Redesigning a minibinder against an antibiotic biosynthesis monooxygenase

The target is an antibiotic biosynthesis monooxygenase from Croceicoccus, possibly one domain of it: MQVIVAGWIKMAGDAAPTLQSATGHIDAALAEKGCLAYEWAVYPDKPDTILVFERWDSVDTLIAHLNAEPYFAMGGHLEAAGIAGADVLCHSVTGSQNIYGNDGLIAEEIFGQRTR
The starting design is an 88-residue minibinder: NEALREVRVEARNAGLDLVREEAGGDRQLFILAAFAVLGLVYEPYKEVKDEVDDDDDDDDEEALRRFLKELKRAQRALAAAVRRAREQ

This is the structural model for those sequences.
């Protein structure tokens, strides 16, 4: 069962320099077993705020990440740079479907509920 | 070293328990304190890991004991700071 990690982290100042110096930690997390996505990005309109989006192929691989060096290194990096807040949740995935079909149209149903 | 990685995780968890008590249910204060715990653990852990990788076996236990002693002191100081921040 895949897990999605999503939320935001707020820095005390501009977050872009913090992310630019964190690329080694991001690359290390992407290389971990079970990491399907690991995206950290700054909003153009909110320069102190990092959007976090991750996908892990199981709860077990997310737990391994939370105990691994890339997680500790990123946490220490954010602390040193001046973290001001965070709200990040993990979500268990019971199903996934494409929003768009091969014909380019929005699916007629999302998980059995009609889009139109 | 597997044993050293386990000590890192246990040290983080001990620090989290300590600051959770002082945060008193303030979720954002706890999150900030949790990042501070990670910072307190990671830099000294990295130094101990470098010593263990470079030294013979006899020095490894002394390096680990020093790491745990210094970390415990730092985490108590952090917990006191969390309490002061909550009282403001």
């Amino acid at each position: 069962m895949q897990v999605i990690v999503a939320g935001w982290i707020k820095m005390a100042g501009d977050a872009a320099p913090t992310l630019q110096s964190a690329t080694g930690h991001i690359d290390a997390a992407l290389a971990e077993k079970g990491c399907l996505a690991y995206e950290w990005a700054v909003y153009p309109d909110k320069p102190d705020t990092i959007l976090v989006f991750e996908r892990w192929d199981s709860v077990d691989t997310l737990i391994a990440h939370l105990n691994a060096e890339p997680y500790f290194a990123m946490g220490g990096h954010l602390e040193a740079a001046g973290i001001a807040g965070a709200d990040v949740l993990c979500h268990s995935v019971t199903g996934s479907q494409n929003i768009y079909g091969n014909d380019g149209l929005i699916a007629e149903e999302i998980f059995g509920q009609r889009t139109r | 070293n597997e044993a050293l990685r386990e000590v890192r995780v246990e040290a983080r968890n001990a620090g989290l328990d300590l600051v959770r008590e002082e945060a008193g249910g303030d979720r954002q204060l706890f999150i900030l304190a949790a990042f501070a715990v990670l910072g307190l653990v990671y830099e000294p852990y990295k130094e101990v890991k470098d010593e263990v990788d470079d030294d013979d076996d006899d020095d490894d236990e002394e390096a680990l004991r020093r790491f745990l002693k210094e970390l415990k002191r730092a985490q108590r100081a952090l917990a006191a700071a969390v309490r002061r921040a909550r009282e403001q």
Every structure and every outcome here is a computer prediction, judged at the binding interface; none of it is a laboratory measurement.

The incumbent is the best design so far, which at first is the starting design. In helix 2 of the binder, F35 packs against the target's G75, L78 and I83. What happens to predicted binding with the mutation F35->R, which puts a long, charged side chain where an aromatic ring was?

The variant is a far poorer predicted binder, and the incumbent stays. The model no longer places the binder with confidence, so no new contacts can be read for R35. A likely reason is that a positive charge is poorly suited to a spot lined by the nonpolar L78 and I83 of the target.

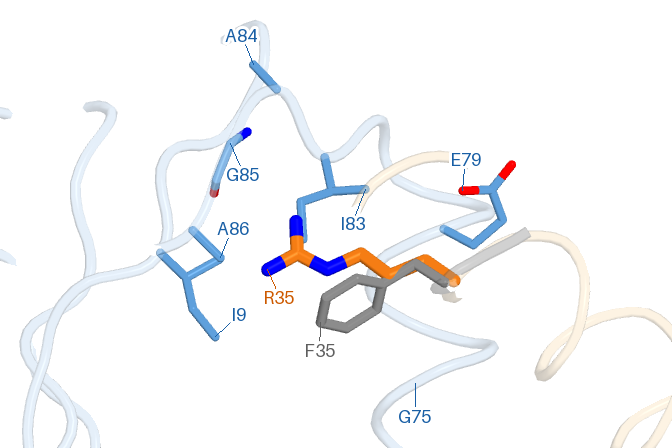
F35->R on the binder, laid onto the earlier design's pose, with the old side chain gray, the new one orange and target residues including G75, I83 and A84 blue. Throughout, dashed lines are the polar contacts of just the one model drawn; some don't hold up in repeat predictions, and the text doesn't count them.

In helix 1, the side chain of the binder's R8 hydrogen-bonds to the backbone of the target's N67 and lies against the target's E69 and F72. Does R8->Y, which trades a flexible charged chain for a bulky ring, help or hurt?

This is a poorer predicted binder, by a clear margin though not a large one, so the incumbent is kept. The predicted placement is too uncertain to show what Y8 would touch. Perhaps the rigid, bulky ring is hard to fit here, but that is only an inference.

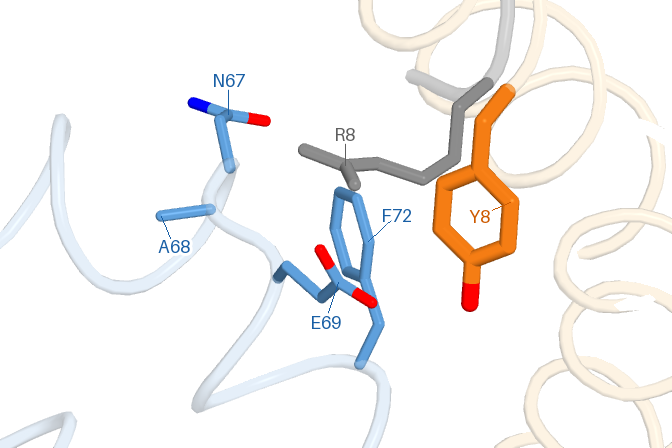
R8->Y on the binder, with the target's N67, A68, E69 and F72.

The binder's I31, in helix 2, makes only slight contact with the target's A86. If I31->L keeps the residue nonpolar and the same size but changes where it branches, how much should that matter?

It matters a great deal in the prediction: the variant is a far poorer predicted binder and is dropped. The model gives no trustworthy position for L31 against the target. The incumbent's faint contact with A86 does not explain so large an effect, and the cause remains open.

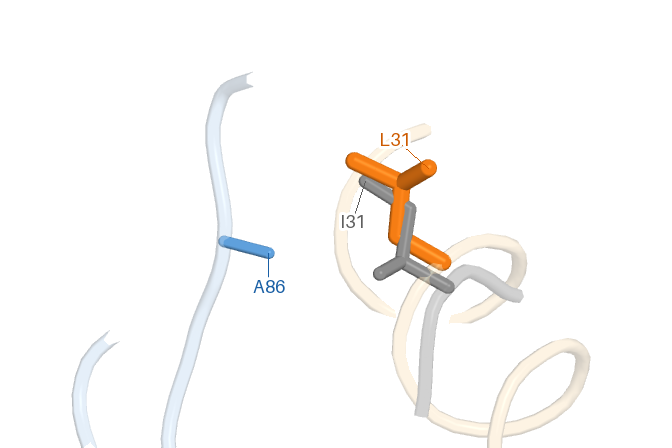
I31->L on the binder, with the target's A86.

Close to the start of helix 2, the side chain of the binder's Q28 hydrogen-bonds to the backbone of the target's A86. Can the mutation Q28->S, to a residue that is also polar but shorter, do the same job?

Apparently not, since the variant is a far poorer predicted binder and the incumbent carries on unchanged. The complex is not modelled confidently enough to say what S28 contacts. Serine can form hydrogen bonds, but its side chain is shorter and may not reach the partner that glutamine does.

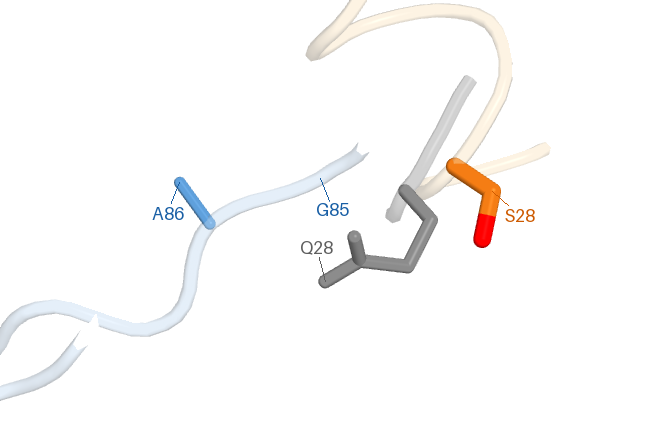
Q28->S on the binder, with the target's G85 and A86.

Further along helix 2, the binder's Y42 hydrogen-bonds to the target's E69 and also packs against E69, F72 and A73. What does Y42->L do, keeping a nonpolar side chain but removing the hydroxyl and the ring?

The result is a far poorer predicted binder, and the incumbent holds its place. No reliable set of contacts emerges for L42. Leucine's side chain cannot hydrogen-bond to E69, and that loss probably contributes.

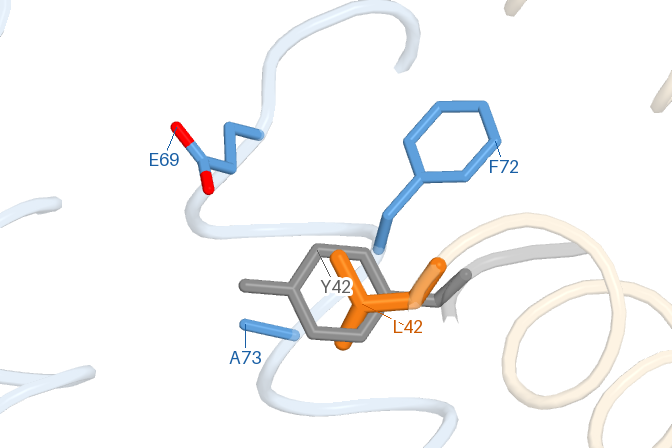
Y42->L on the binder, with the target's E69, F72 and A73.

Two neighbours in helix 2 now change together, as F35->M/A36->G. The binder's F35 packs on the target's G75, L78 and I83, while its A36 just grazes the target's E79. Is a flexible nonpolar chain an acceptable substitute for the ring when the next residue shrinks to glycine?

Taken together, the pair makes a far poorer predicted binder, so neither mutation is carried forward. The binder's placement becomes unreliable, and neither M35 nor G36 has contacts that can be interpreted. Loss of the aromatic ring may be part of it, but glycine also tends to loosen a helix, and this variant cannot separate the two effects.

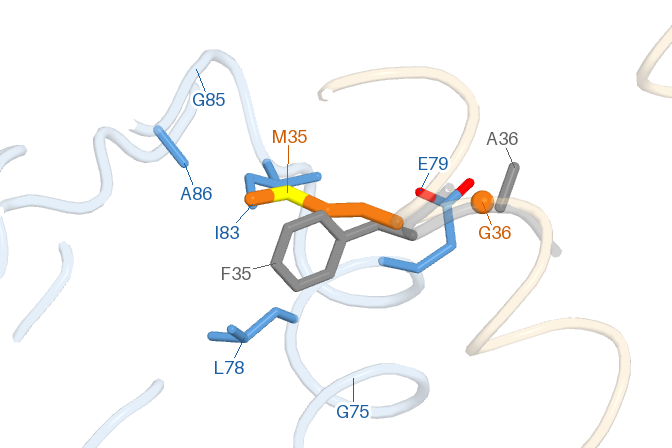
F35->M/A36->G on the binder, laid onto the earlier design's pose, with target residues including G75, L78, E79 and I83.

The binder's R27, near the start of helix 2, forms a salt bridge with the target's D87. Consider R27->P, which removes the charge and brings in proline's rigid ring. How does the variant compare?

It is a far poorer predicted binder, and the incumbent remains. With the modelled position in doubt, no contacts can be assigned to P27. Two things change at once: the positive charge facing D87 disappears, and proline often disturbs a helix. The helix problem is a plausible reason, though this result alone does not prove it.

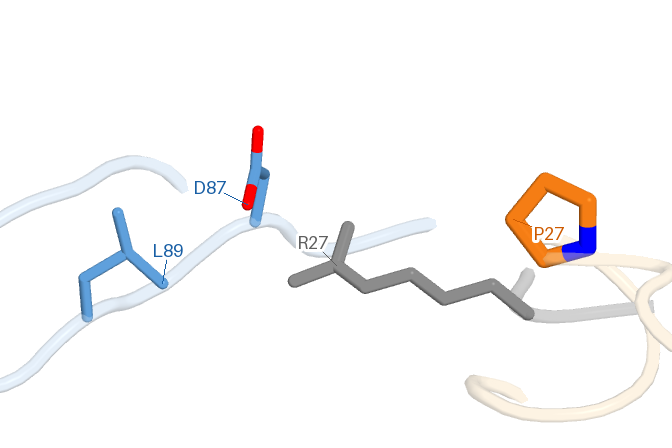
R27->P on the binder, laid onto the earlier design's pose, with the target's D87 and L89.

The binder's A36, in helix 2, has only marginal contact with the target's E79. Does A36->V, a modest gain in nonpolar bulk, improve on it?

No: the variant is a poorer predicted binder, a plain loss rather than a drastic one, and A36 stays in the incumbent. The prediction does not settle on a dependable pose for V36. Its extra bulk may be unwelcome at this spot, although the contacts cannot confirm that.

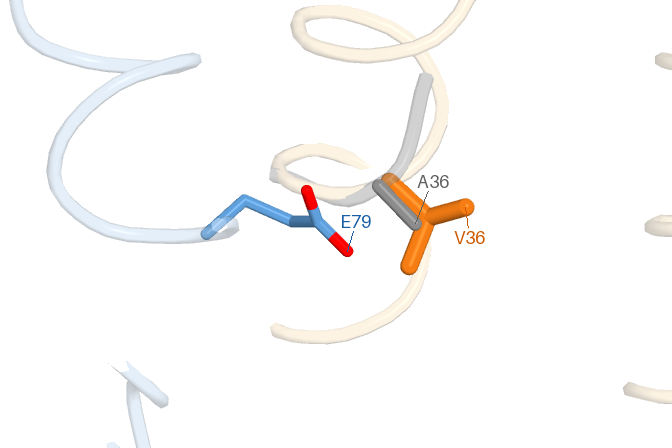
A36->V on the binder, with the target's E79.

The binder's G39 sits in helix 2, where it brushes the target's G76 and does little else. What follows from G39->A, which adds a single methyl group?

This variant is a better predicted binder and becomes the incumbent, so A39 is carried forward. The new alanine packs against the target's E79, a contact the glycine does not make. The small added side chain probably fills some space there, and alanine also suits a helix better than glycine does.

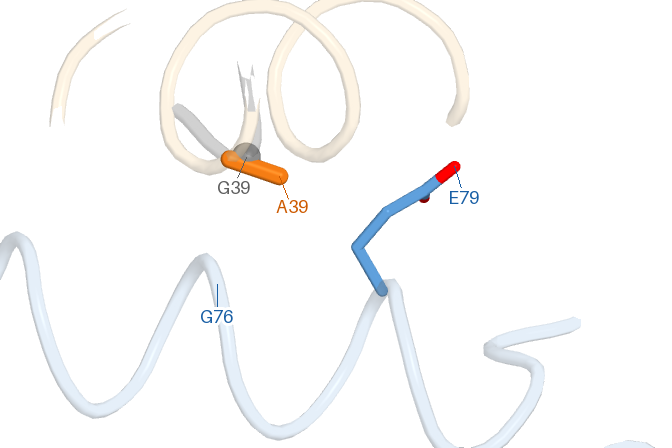
G39->A on the binder, with the target's G76 and E79.

With A39 in place, attention moves to V52 at the far end of helix 2, which has no steady contact with the target. Can V52->I, one carbon larger, make any difference from there?

The variant is a better predicted binder, and I52 joins A39 in the incumbent. Yet I52 has no steady contact with the target either, so the interface does not explain the gain. An effect within the binder itself is possible, but nothing here shows it.

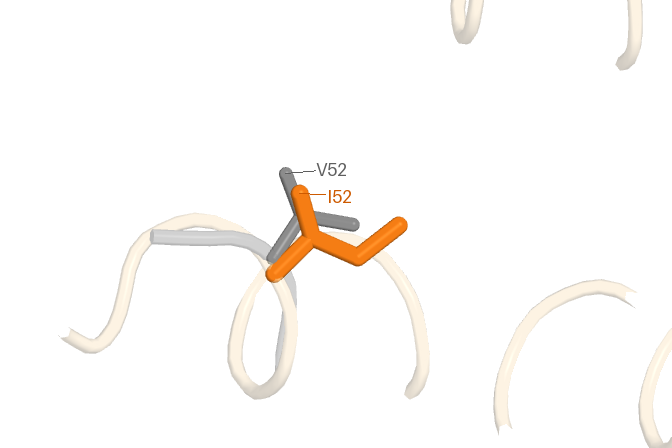
V52->I on the binder, with no target residue close enough to be drawn.

In helix 2, the binder's L32 packs against the target's I83 and A84. Would L32->F, a larger and still nonpolar side chain, strengthen that contact?

The prediction says the opposite: this is a far poorer predicted binder, and the incumbent keeps L32. The binder can no longer be positioned with any certainty, which leaves the surroundings of F32 unknown. The ring may simply be too large for the space that leucine occupies.

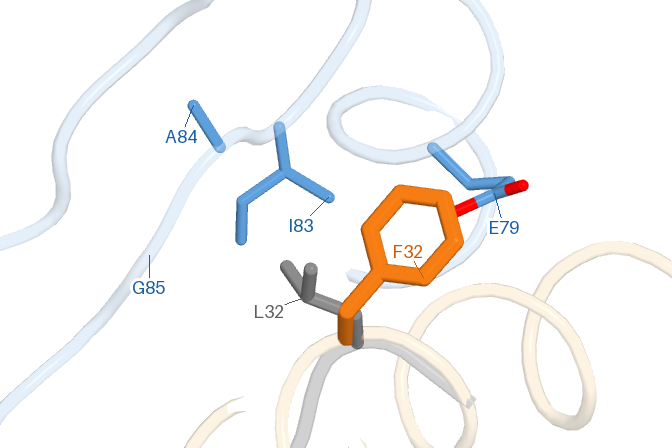
L32->F on the binder, laid onto the earlier design's pose, with the target's E79, I83, A84 and G85.

The binder's Y42 is tested again, still hydrogen-bonded to the target's E69 and packed on E69, F72 and A73. Is Y42->M, with a long, flexible nonpolar chain, a workable replacement?

It is a far poorer predicted binder, so Y42 stays. This time the contacts can be read. M42 still packs on the target's F72 and A73 but loses both its hydrogen bond and its packing with E69; the binder's Y45 now packs on E69 instead. Since the nonpolar contacts largely survive, the missing hydrogen bond is a reasonable suspect, as it is for leucine at this position.

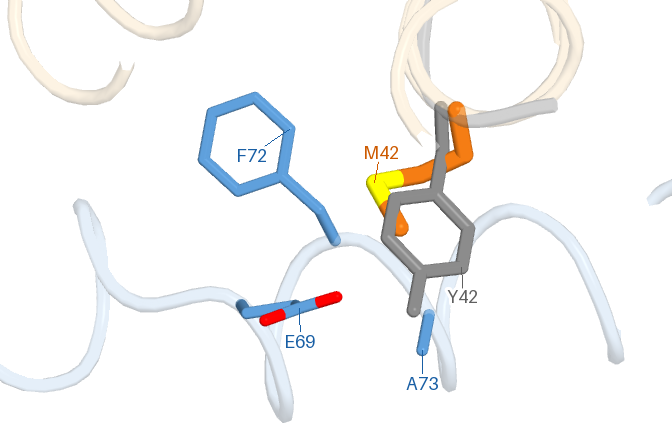
Y42->M on the binder, with the target's E69, F72 and A73.

In the incumbent, the binder's K49, in helix 2, forms a salt bridge with the target's E69. What is the effect of K49->Y, which replaces the positive charge with an uncharged aromatic ring?

The variant is a far poorer predicted binder, and the incumbent is unchanged. Y49 has no steady contact with the target, and elsewhere the binder's R8 loses its hydrogen bond to the backbone of the target's N67. Tyrosine cannot offer a positive charge to the acidic E69, so the lost salt bridge likely accounts for some of the drop.

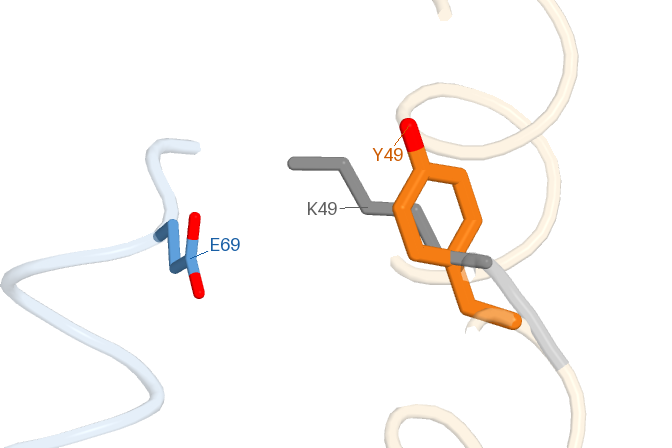
K49->Y on the binder, with the target's E69.

Next comes another pair in helix 2, L32->D/Y45->A. The binder's L32 packs on the target's I83 and A84, and its Y45 has only a light touch on the target's E69. How does the design cope with a charge at 32 and a much smaller side chain at 45?

Badly, according to the prediction: the pair is a far poorer predicted binder, and both mutations are discarded. The model is too unsure of the pose to give contacts for D32 or A45. A negative charge is a poor match for the nonpolar I83 and A84, which makes L32->D a natural suspect, but the share owed to Y45->A cannot be isolated.

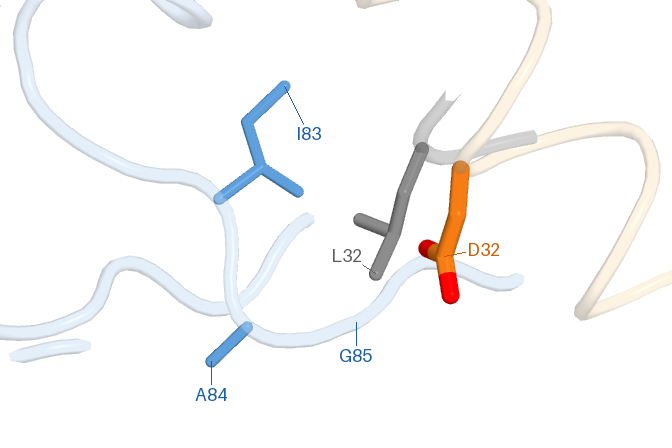
L32->D on the binder, from the variant that also carries Y45->A, with the target's I83, A84 and G85.

The binder's Q28, whose side chain hydrogen-bonds to the backbone of the target's A86, is now mutated differently. Can Q28->I make up for the lost polar group with nonpolar bulk?

It cannot, as far as the model shows. The variant is a far poorer predicted binder, and Q28 remains in the incumbent. I28 makes no steady contact with the target, and an isoleucine side chain has no means of replacing the hydrogen bond to A86.

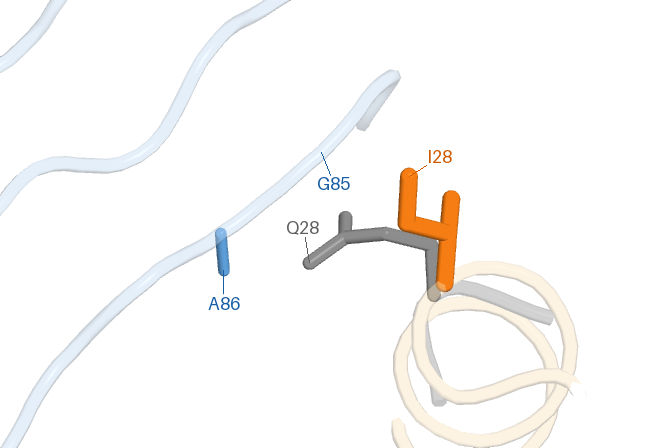
Q28->I on the binder, with the target's G85 and A86.

In helix 1, the side chain of the binder's R12 hydrogen-bonds to the backbone of the target's L66 and to N67, and it also packs on the target's F72. Is R12->Y, which could stack a ring near F72, a fair exchange?

The trade goes poorly: this is a far poorer predicted binder, and the incumbent keeps R12. Y12 does pack on F72, but both hydrogen bonds are gone, and the binder's V41 also loses its packing on F72. The contact with F72 evidently does not make up for the rest, and the lost hydrogen bonds are the likeliest reason.

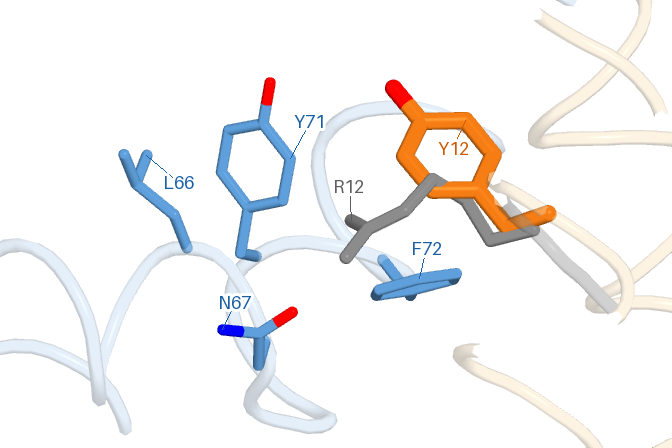
R12->Y on the binder, with the target's L66, N67, Y71 and F72.

Now two arginines change at once, as R8->M/R27->N. The binder's R8, in helix 1, hydrogen-bonds through its side chain to the backbone of the target's N67 and packs on E69 and F72. Its R27, in helix 2, forms a salt bridge with the target's D87. What is the net effect of giving up both charges?

The pair is a better predicted binder and becomes the incumbent, with both mutations carried forward. M8 packs on the target's F72, while N27 has no steady contact. Other binder residues pick up contacts: the side chain of R5 hydrogen-bonds to the backbone of N67, V9 packs on F72, and Y45 packs on E69. These gains may outweigh the losses, but the variant does not show which mutation deserves the credit.

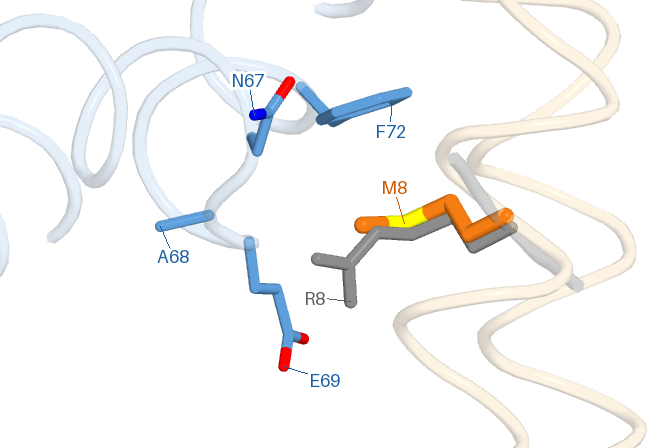
R8->M on the binder, from the variant that also carries R27->N, with the target's N67, A68, E69 and F72.

The binder's D57 lies in a loop within a run of aspartates, with no steady contact to the target. Does D57->E, which keeps the negative charge and lengthens the side chain slightly, change anything?

Hardly: the variant is about as good a predicted binder as the incumbent, which therefore stays as it is. E57 has no steady contact with the target either. With the charge kept and the site away from the interface, a neutral result is unsurprising.

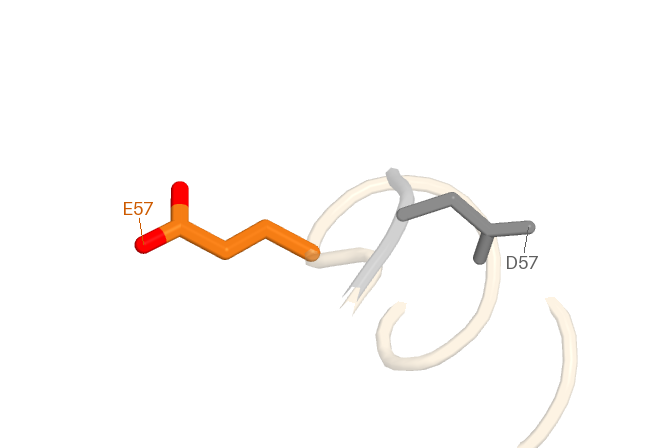
D57->E on the binder, with the old binder laid onto the new pose and no target residue close enough to be drawn.

The best design is therefore the incumbent carrying R8->M, R27->N, G39->A and V52->I, and it is a far better predicted binder than the starting design: NEALREVMVEARNAGLDLVREEAGGDNQLFILAAFAVLALVYEPYKEVKDEIDDDDDDDDEEALRRFLKELKRAQRALAAAVRRAREQ

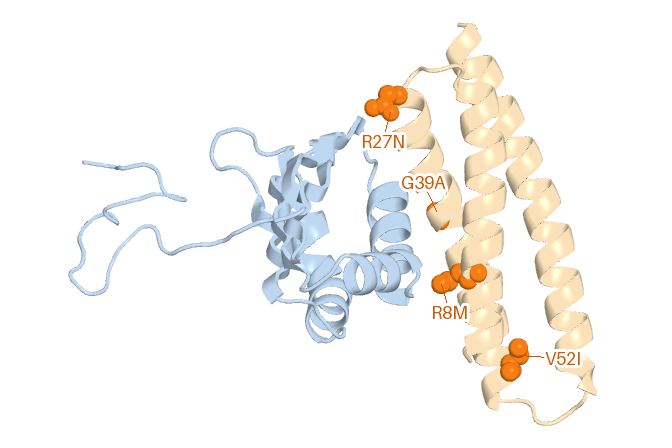
The whole final complex, with the target pale blue, the binder pale orange, and the side chains that differ from the start shown as orange spheres.

What does this target want from a binder? The predictions favor a nonpolar core in helix 2. There, the binder's F35 packs on the target's G75, L78 and I83, and L32 packs on I83 and A84. Position 35 is best left as phenylalanine, since arginine fails there and methionine fails alongside A36->G. Position 32 favors leucine: phenylalanine does badly, and so does aspartate, though only in a pair. The binder's L38, packed on the target's Y71, F72 and G75, looks like part of the same core but is never tested.

Around that core, the predictions favor polar side chains with specific partners. Q28 should keep its hydrogen bond to the backbone of the target's A86, which neither serine nor isoleucine replaces successfully. R12 should keep its hydrogen bonds to the target's L66 backbone and N67. The target's acidic E69 favors Y42, which both hydrogen-bonds and packs, and a positive charge at K49.

Not every charged contact is worth defending. The designs with R8 and R27 are outdone by one with M8 and N27, although the two changes are tested only together. Tyrosine at 8 and proline at 27 are both best avoided.

Small details count as well. Alanine at 39 is favored over glycine, valine at 36 is not favored over alanine, and I31 is better left alone even though its contact is faint. Isoleucine at 52 also helps in the prediction, for reasons the contacts do not reveal, while D57 seems free to become glutamate. For a new design against this site, the predictions favor keeping the nonpolar core and the hydrogen-bonding residues fixed, and exploring first at positions with weak contacts, without assuming that a weak contact means a harmless change.